# Shaping a minibinder against a PAS domain-containing protein

The target is a PAS domain-containing protein from Rhodospirillales, possibly just one domain of it.

Target sequence: MCNKCSICSGSCQVSSAPSSPQIARYRDLVRVESPPEHHNNAIGQFDSYWRSLREDLGRFPSRTHLDPIAMGAAILPWLLLVELREDSEGMFLFYRLCGTEIANLVGHDVTGKTSREVICDSNLKVIVEPYYFTLQEQQPSFWKTSVYHEVYSWRPAVRGVWPLSGCGEKIDMFVNLTVPVLGSMPKNL

Starting binder: MKSRREIIKEYREIIKVLIKILKRPNIDEEDREWLEFMIETLMELIREYEREIEEEEEEEEEE

Modelled complex:
Amino acid sequence: MCNKCSICSGSCQVSSAPSSPQIARYRDLVRVESPPEHHNNAIGQFDSYWRSLREDLGRFPSRTHLDPIAMGAAILPWLLLVELREDSEGMFLFYRLCGTEIANLVGHDVTGKTSREVICDSNLKVIVEPYYFTLQEQQPSFWKTSVYHEVYSWRPAVRGVWPLSGCGEKIDMFVNLTVPVLGSMPKNL
Amino acid sequence: MKSRREIIKEYREIIKVLIKILKRPNIDEEDREWLEFMIETLMELIREYEREIEEEEEEEEEE
Repeated sequence: MCNKCSICSGSCQVSSAPSSPQIARYRDLVRVESPPEHHNNAIGQFDSYWRSLREDLGRFPSRTHLDPIAMGAAILPWLLLVELREDSEGMFLFYRLCGTEIANLVGHDVTGKTSREVICDSNLKVIVEPYYFTLQEQQPSFWKTSVYHEVYSWRPAVRGVWPLSGCGEKIDMFVNLTVPVLGSMPKNL
Repeated sequence: MKSRREIIKEYREIIKVLIKILKRPNIDEEDREWLEFMIETLMELIREYEREIEEEEEEEEEE
């Protein structure tokens, strides 16, 4: 019997009766050292912005330091704002905001939902590993992966995760960008 | 670089995205306030660019 519902693998397999539509499956997750190339360079642009904020502030930025002008049209549609939460069963993620393009990529809008609600057990480790790596290393992380789509099959995508802190010391939130390498609809008419 | 009219168009596209997020169910009040602040900031910048365009058009007419 499973008495844990955590982000860690293994302990959630039995308790993952879905109460919400599941996000698209990811696979082949590989960390890279710097922002990977992709169509609109959203990850590289946000990384430069986040680093400039951290340098100017001398601390991790909070969500209120994020300026929509600096993020702009290249970043905002791909933005996923994720809160780190904890209860008696352990740590989990809460999705505060989900941009329109990332909602299309993963199959539905996850705003207001938790990782326990929308991530199946078999996909949990792949989805959450970048957040825990970023939390542990106290720095942004970058990844290559593939995301399943019912029409296009496995699409190559790139991912960046950046820490945020309301108090400036303890990481309590993340920005995640997940962007297909070729863009939303890379096809001719 | 981008013209003021191109920047205004881009900001309006951002506002449309933010409004779609505001309309979704399960938005926390704190998140709603943050999104509304972001939209208000963009609206103010659009107004500033619109005034600059109007001032340039008035200067050209006064010649």

Every structure and outcome here comes from computation, not measurement.

The 63-residue binder lays two helices against the target. On helix 1, Tyr11 meets target Ile69, Ile14 meets Gly72, Ala73 and Leu76, and Lys20 meets Thr100. On helix 2, Trp34, Met38 and Leu42 cover target Leu66, Leu97, Pro68 and Ile69. Binder Arg24 pairs with target Asp109, while binder Asp28, Glu30 and Asp31 surround target Arg96.

Each step changes the parent, the best design so far. Changed residues always belong to the binder.

## Step 1

Problem: Val17 has no steady target contact, and Leu35 grazes target Leu97. What does Val17→Leu + Leu35→Ile do?

Solution: Predicted binding is reduced, and the variant cannot be placed reliably. Both side chains stay hydrophobic, so altered branching may be responsible, at either site.

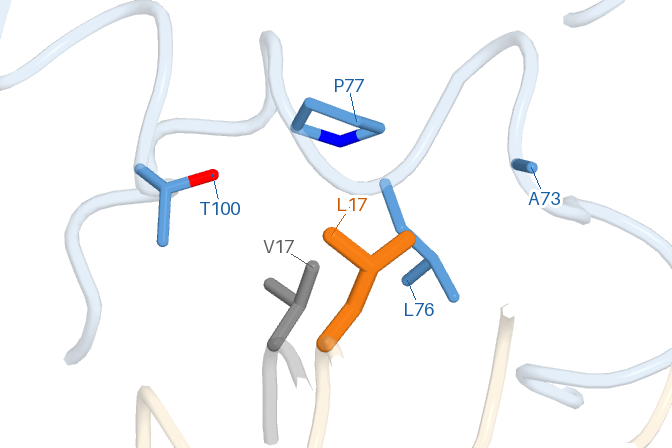
Val17→Leu near Ala73, Leu76 and Pro77, with the old side chain gray, the new one orange and target residues blue. Here and below, any dashes link polar atoms that lie close in one sampled model; the text follows the consensus of the predictions, so the two can differ.

## Step 2

Problem: Glu10 lacks a lasting contact, while Asp31 forms salt bridges with target Arg63 and Arg96. How does Glu10→Lys + Asp31→Trp fare?

Solution: It underperforms in silico, with no dependable pose. Tryptophan cannot replace those salt bridges, though Lys10 may also contribute.

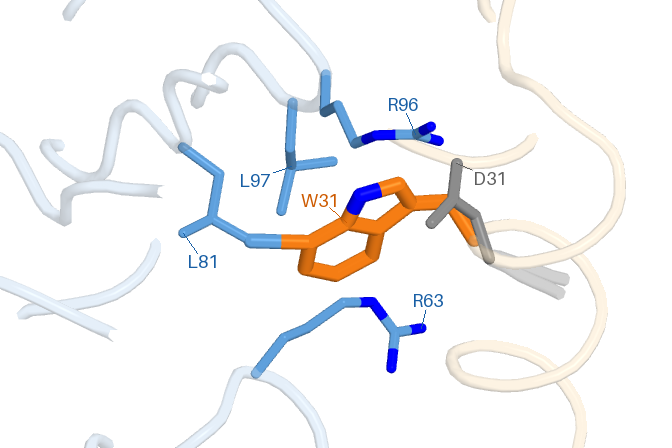
Asp31→Trp beside target Arg63, Arg96 and Leu97.

## Step 3

Problem: Loop residue Asp28 pairs with target Arg96, and Glu59 makes no steady contact. What follows from Asp28→Gly + Glu59→Asp?

Solution: A predicted gain makes this the parent. Neither new residue holds the target, but binder Ile27 now rests on target Leu97. Glycine may let the loop settle differently, although the two changes are not separated.

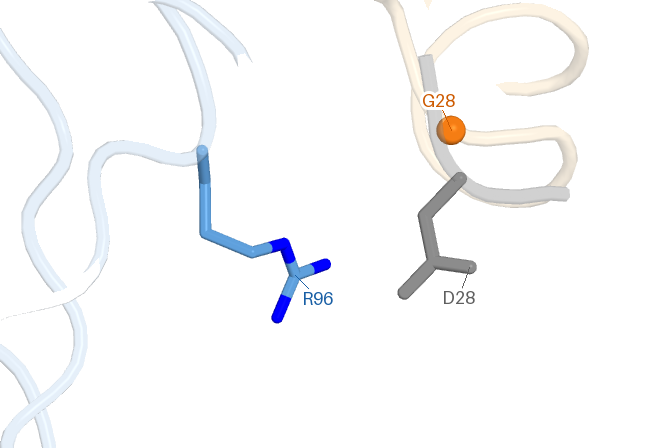
Asp28→Gly near target Arg96.

## Step 4

Problem: Asp31 bridges both arginines and touches target Leu97, while Met38 lies against target Pro68. What about Asp31→Gln + Met38→Arg?

Solution: The variant is expected to be a much weaker binder, and its placement is uncertain. Neutralizing the acid and putting a charge against proline could each be costly.

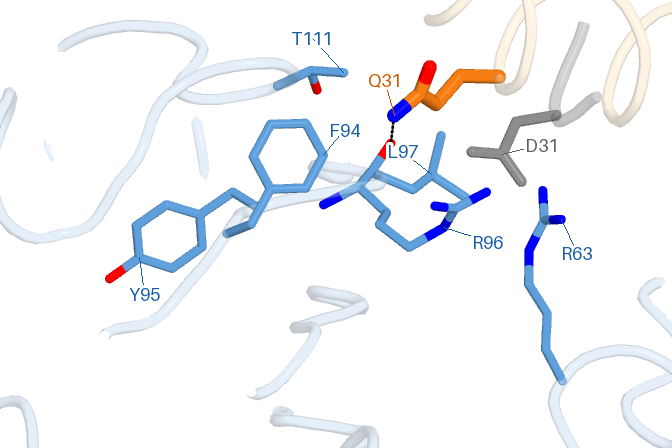
Asp31→Gln with target Arg63, Arg96 and Leu97.

## Step 5

Problem: Ile14 sits against target Gly72 and Ala73, and Asp31 against the arginines. How does Ile14→Phe + Asp31→Gly compare?

Solution: The predicted loss is large, and no trustworthy pose emerges. Phenylalanine may crowd the target's surface, while glycine removes the charge and tends to destabilize helices.

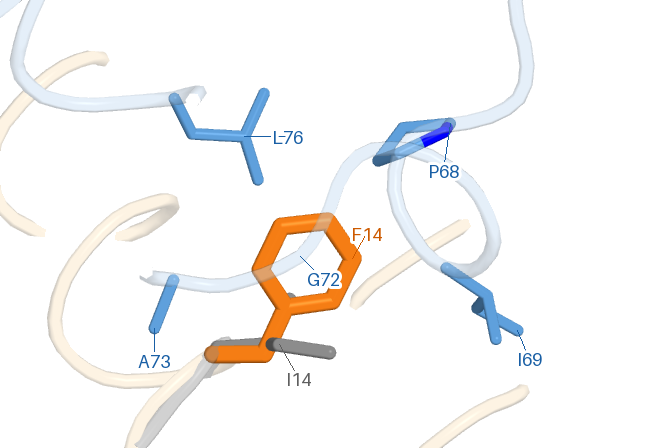
Ile14→Phe, with the variant laid onto the earlier design's pose, near target Gly72, Ala73 and Leu76.

## Step 6

Problem: Glu30 pairs with target Arg96, and Leu45 brushes target Ile69. What does Glu30→Lys + Leu45→Tyr bring?

Solution: Predicted binding is reduced, leaving the pose unresolved. Lysine plausibly repels Arg96, but the bulkier tyrosine could share the blame.

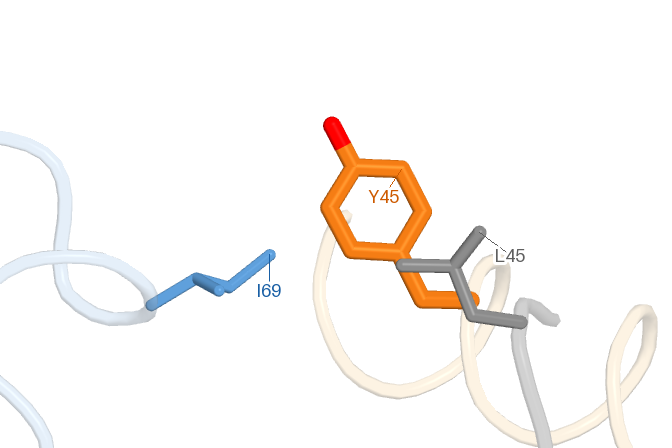
Leu45→Tyr near target Ile69.

## Step 7

Problem: Tyr11 leans on target Ile69, and Asp31 holds Arg63 and Arg96. What is the effect of Tyr11→Trp + Asp31→Glu?

Solution: This is expected to be a weaker binder. Glu31 keeps the salt bridges, but Trp11 hardly reaches Ile69. Binder Leu18 leaves target Pro68 as binder Ile21 gains target Leu97, suggesting that helix 1 shifts unfavorably.

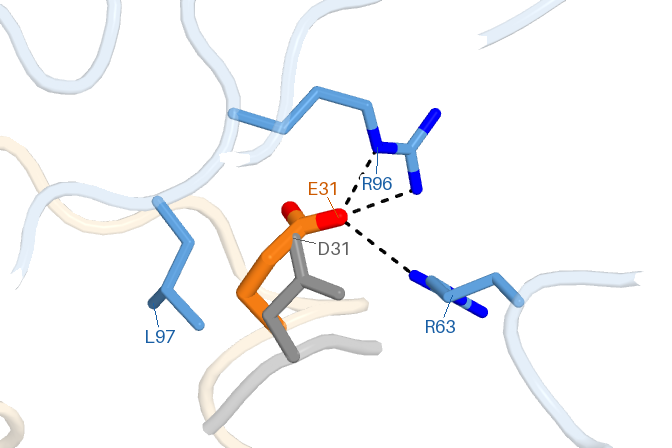
Asp31→Glu facing target Arg63, Arg96 and Leu97.

## Step 8

Problem: Ile21 touches target Gly99, and Thr41 has no stable partner. How does Ile21→Trp + Thr41→Lys fare?

Solution: It outperforms the parent in silico and replaces it. Trp21 spreads across target Leu76, Leu97, Cys98 and Gly99, hydrogen-bonding to the Cys98 backbone, while Lys41 just reaches Ile69. Binder Ile14 gains target Pro68 and binder Arg24 bonds to Thr111, though Val17 loses Pro77 and Trp34 loses Leu97. The broad indole ring probably fills a hydrophobic patch, but its effect is not isolated.

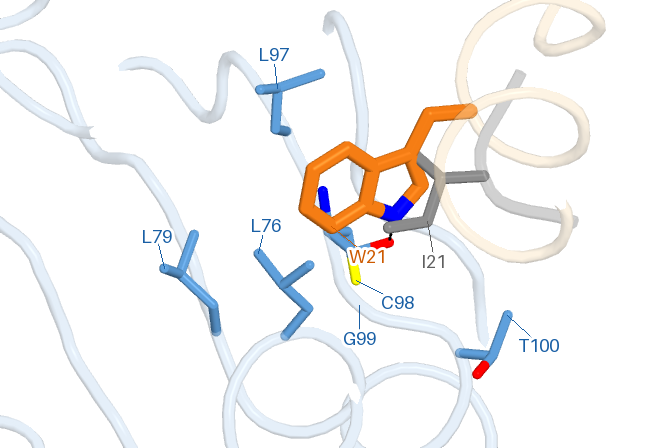
Ile21→Trp among target Leu76, Leu97, Cys98 and Gly99.

## Step 9

Problem: Leu35 makes only glancing contact with target Leu97. What does Leu35→Tyr do alone?

Solution: Predicted binding is sharply reduced, with no reliable placement. So light a contact does not explain this. Together with step 1, it hints that the position needs leucine's shape, perhaps for the binder's own fold.

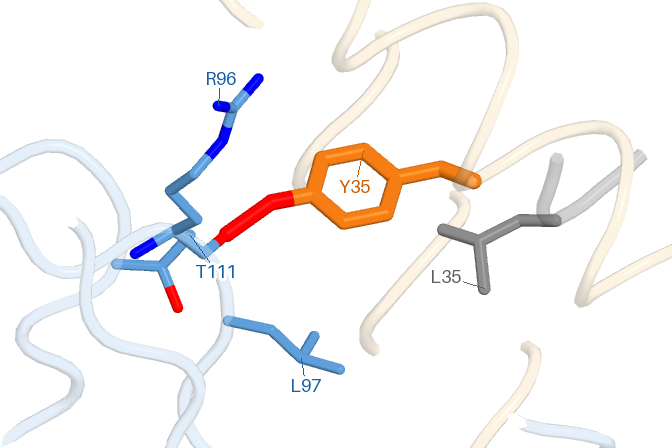
Leu35→Tyr near target Arg96, Leu97 and Thr111.

## Step 10

Problem: Val17 skims target Leu76 and Pro77, and Glu30 pairs with Arg96. What comes of Val17→Ile + Glu30→Asp?

Solution: Predicted binding is improved, and both changes carry forward. Ile17 nestles against target Ala73, Leu76 and Pro77, while Asp30 scarcely meets Arg96. Unlike the leucine of step 1, isoleucine adds a carbon while keeping valine's branching, which may suit this patch, though both were tested with other changes.

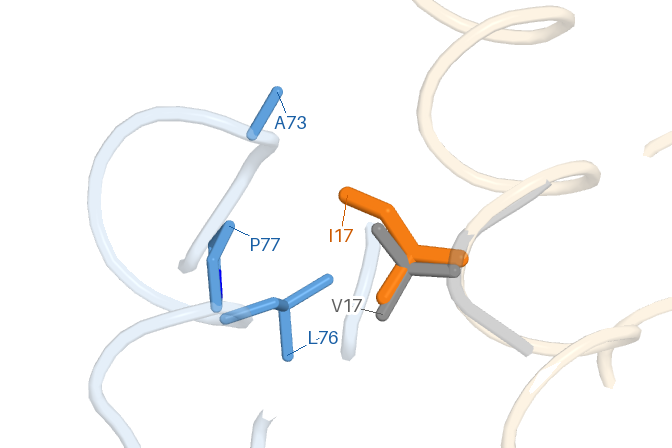
Val17→Ile beside target Ala73, Leu76 and Pro77.

## Step 11

Problem: Ile14 contacts target Pro68 and Gly72, and Trp34 contacts Arg63 and Pro68. How does Ile14→Val + Trp34→Phe compare?

Solution: The result is a predicted loss. Both smaller residues keep their partners, and binder Met38 even gains target Ile69, so the contacts offer no explanation. Less buried surface is one possibility.

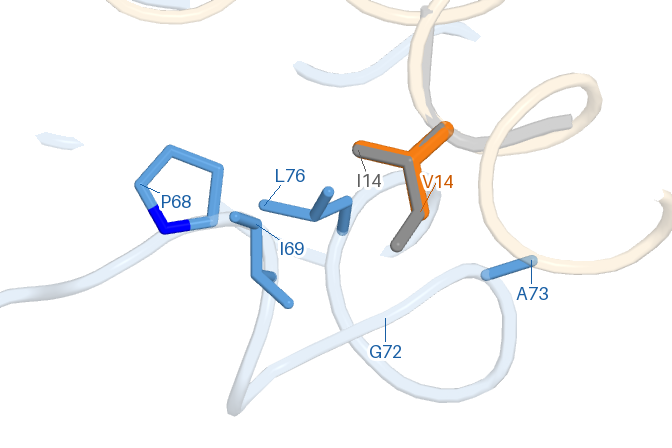
Ile14→Val near target Pro68 and Gly72.

## Step 12

Problem: Asp31 bridges target Arg63 and Arg96 and touches Leu97. What happens with Asp31→Ser alone?

Solution: The variant underperforms in silico. Ser31 keeps only a hydrogen bond to Arg63, and binder Trp34 loses that arginine. Binder Asp30 takes over the salt bridges and binder Asn26 bonds to the target's Thr111 backbone, apparently without compensating. With step 7, this suggests that both aspartate's charge and its short reach may matter.

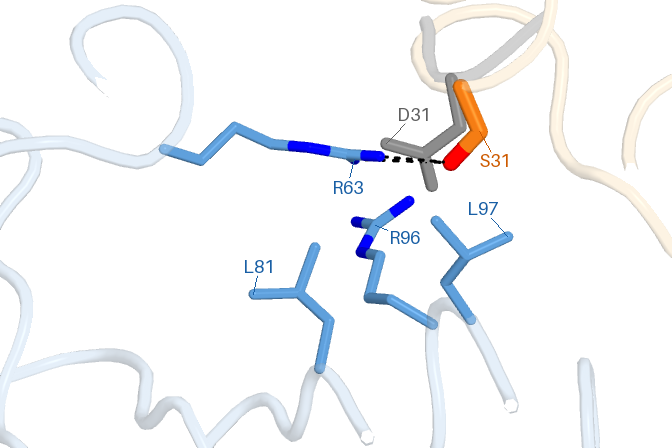
Asp31→Ser with target Arg63, Arg96 and Leu97.

## Step 13

Problem: Loop residue Ile27 rests on target Leu97. What does Ile27→Leu do?

Solution: Predicted binding is essentially unchanged, so the parent stays. Leu27 lightly brushes target Arg96, Leu97 and Thr111, perhaps trading a firm contact for looser ones of similar worth.

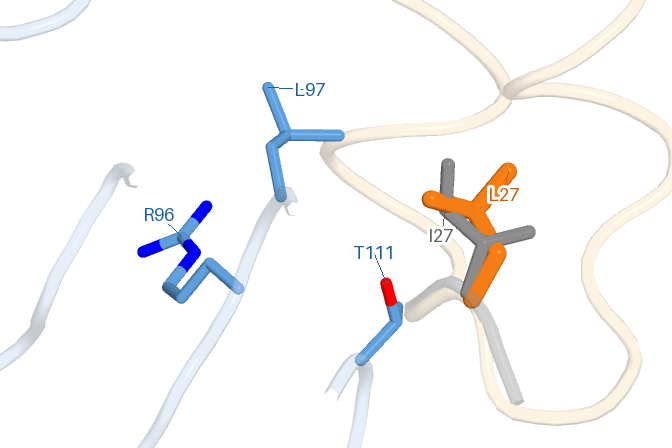
Ile27→Leu near target Arg96, Leu97 and Thr111.

## Step 14

Problem: Met38 lies against target Pro68. How does Met38→Thr fare?

Solution: It is expected to be a stronger binder and becomes the parent. Thr38 meets target Pro68 and Ile69, binder Trp34 contacts target Leu66 and hydrogen-bonds to its backbone, and binder Lys41 pairs with target Asp67. In exchange, Ile14 loses Pro68, Trp21 its backbone bond, and Asp31 its Leu97 contact. A shorter side chain probably lets helix 2 sit closer, which would also fit the predicted loss with the long arginine in step 4.

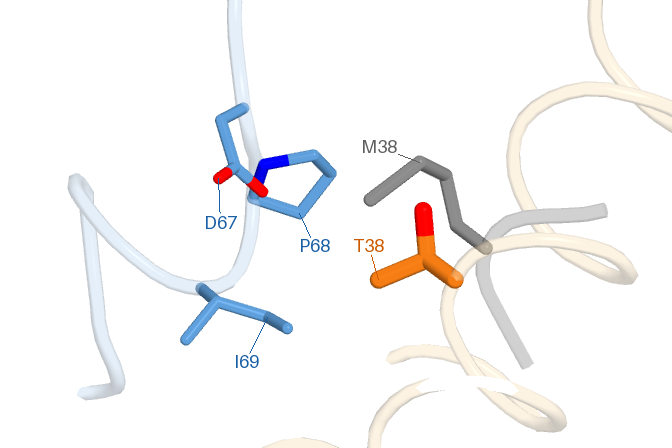
Met38→Thr beside target Asp67, Pro68 and Ile69.

## Step 15

Problem: Loop residue Asn26 grazes target Thr111 and Gly112. What follows from Asn26→Glu?

Solution: The variant performs about equally in silico and is not kept. Glu26 lies against Thr111 and binder Trp21 gains target Leu79, but the new charge forms no salt bridge, which may be why little changes.

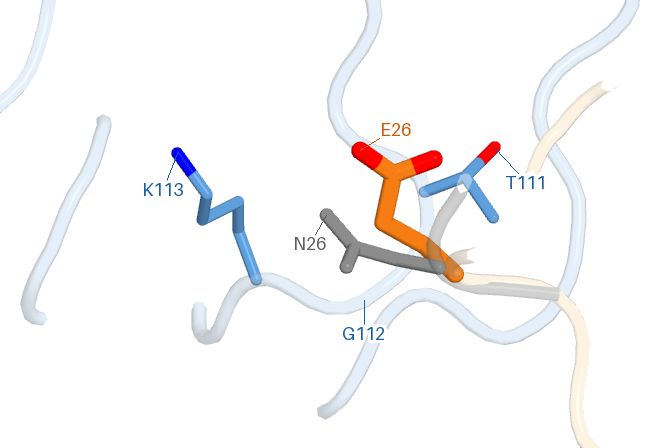
Asn26→Glu near target Thr111, Gly112 and Lys113.

## Step 16

Problem: Ile14 now touches target Gly72, while Trp34 spans Arg63, Leu66, Pro68, Met71 and Leu97 and bonds to the Leu66 backbone. What does Ile14→Val + Trp34→Phe do in this parent?

Solution: Predicted binding is again reduced. Val14 keeps Gly72, but Phe34 retains only Pro68. Its smaller ring lacks the indole NH needed for the hydrogen bond, making it the likelier cause, though valine is not cleared.

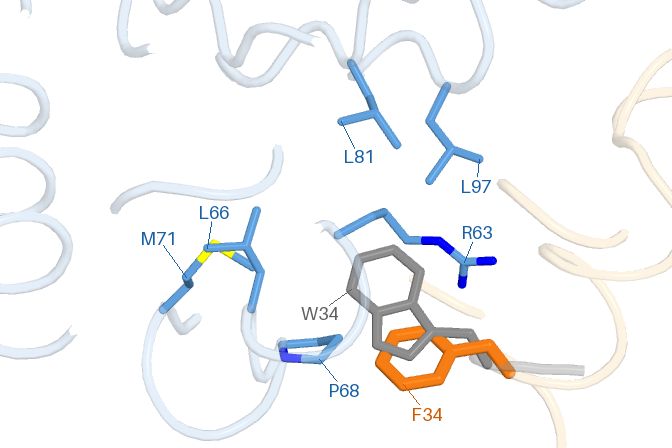
Trp34→Phe among target Arg63, Leu66, Pro68, Met71 and Leu97.

## What this target wants

The best design comes from step 14 and carries Val17→Ile + Ile21→Trp + Asp28→Gly + Glu30→Asp + Met38→Thr + Thr41→Lys + Glu59→Asp. It far outperforms the start in silico, with a confidently modelled interface.

Final binder: MKSRREIIKEYREIIKILIKWLKRPNIGEDDREWLEFTIEKLMELIREYEREIEEEEEDEEEE

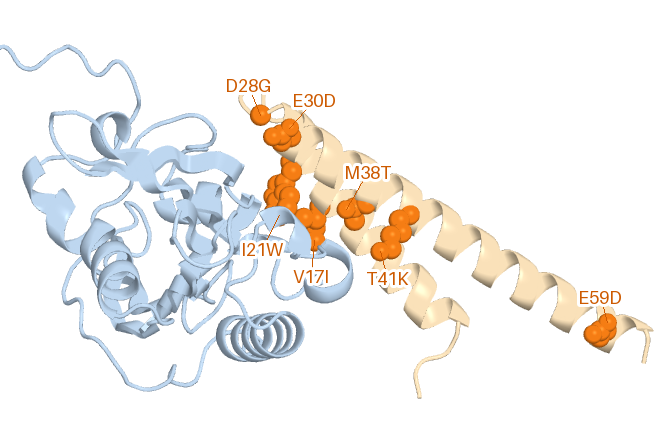
The final complex, target pale blue and binder pale orange, with side chains that differ from the start as orange spheres.

The predictions favor a hydrophobic center with broad aromatic rings: binder Trp21 over target Leu76, Leu97 and Gly99, and Trp34 over Leu66, Pro68 and Met71. Aliphatic Ile14 and Ile17 cover the target's stretch from Gly72 to Pro77. A short residue at binder position 38, flanked by Leu18 and Leu42, suits target Pro68 and Ile69.

Around this center, they favor complementary charges: binder Asp31 for target Arg63 and Arg96, Arg24 for Asp109, and Lys41 for Asp67. Binder positions 26 and 27 tolerate the alternatives tried.

The clearest things to avoid are removing the acid at binder position 31 and putting tyrosine at 35. Paired changes also caution against positive charge at 30 or 38, an aromatic ring at 14, and shrinking Ile14 and Trp34 together.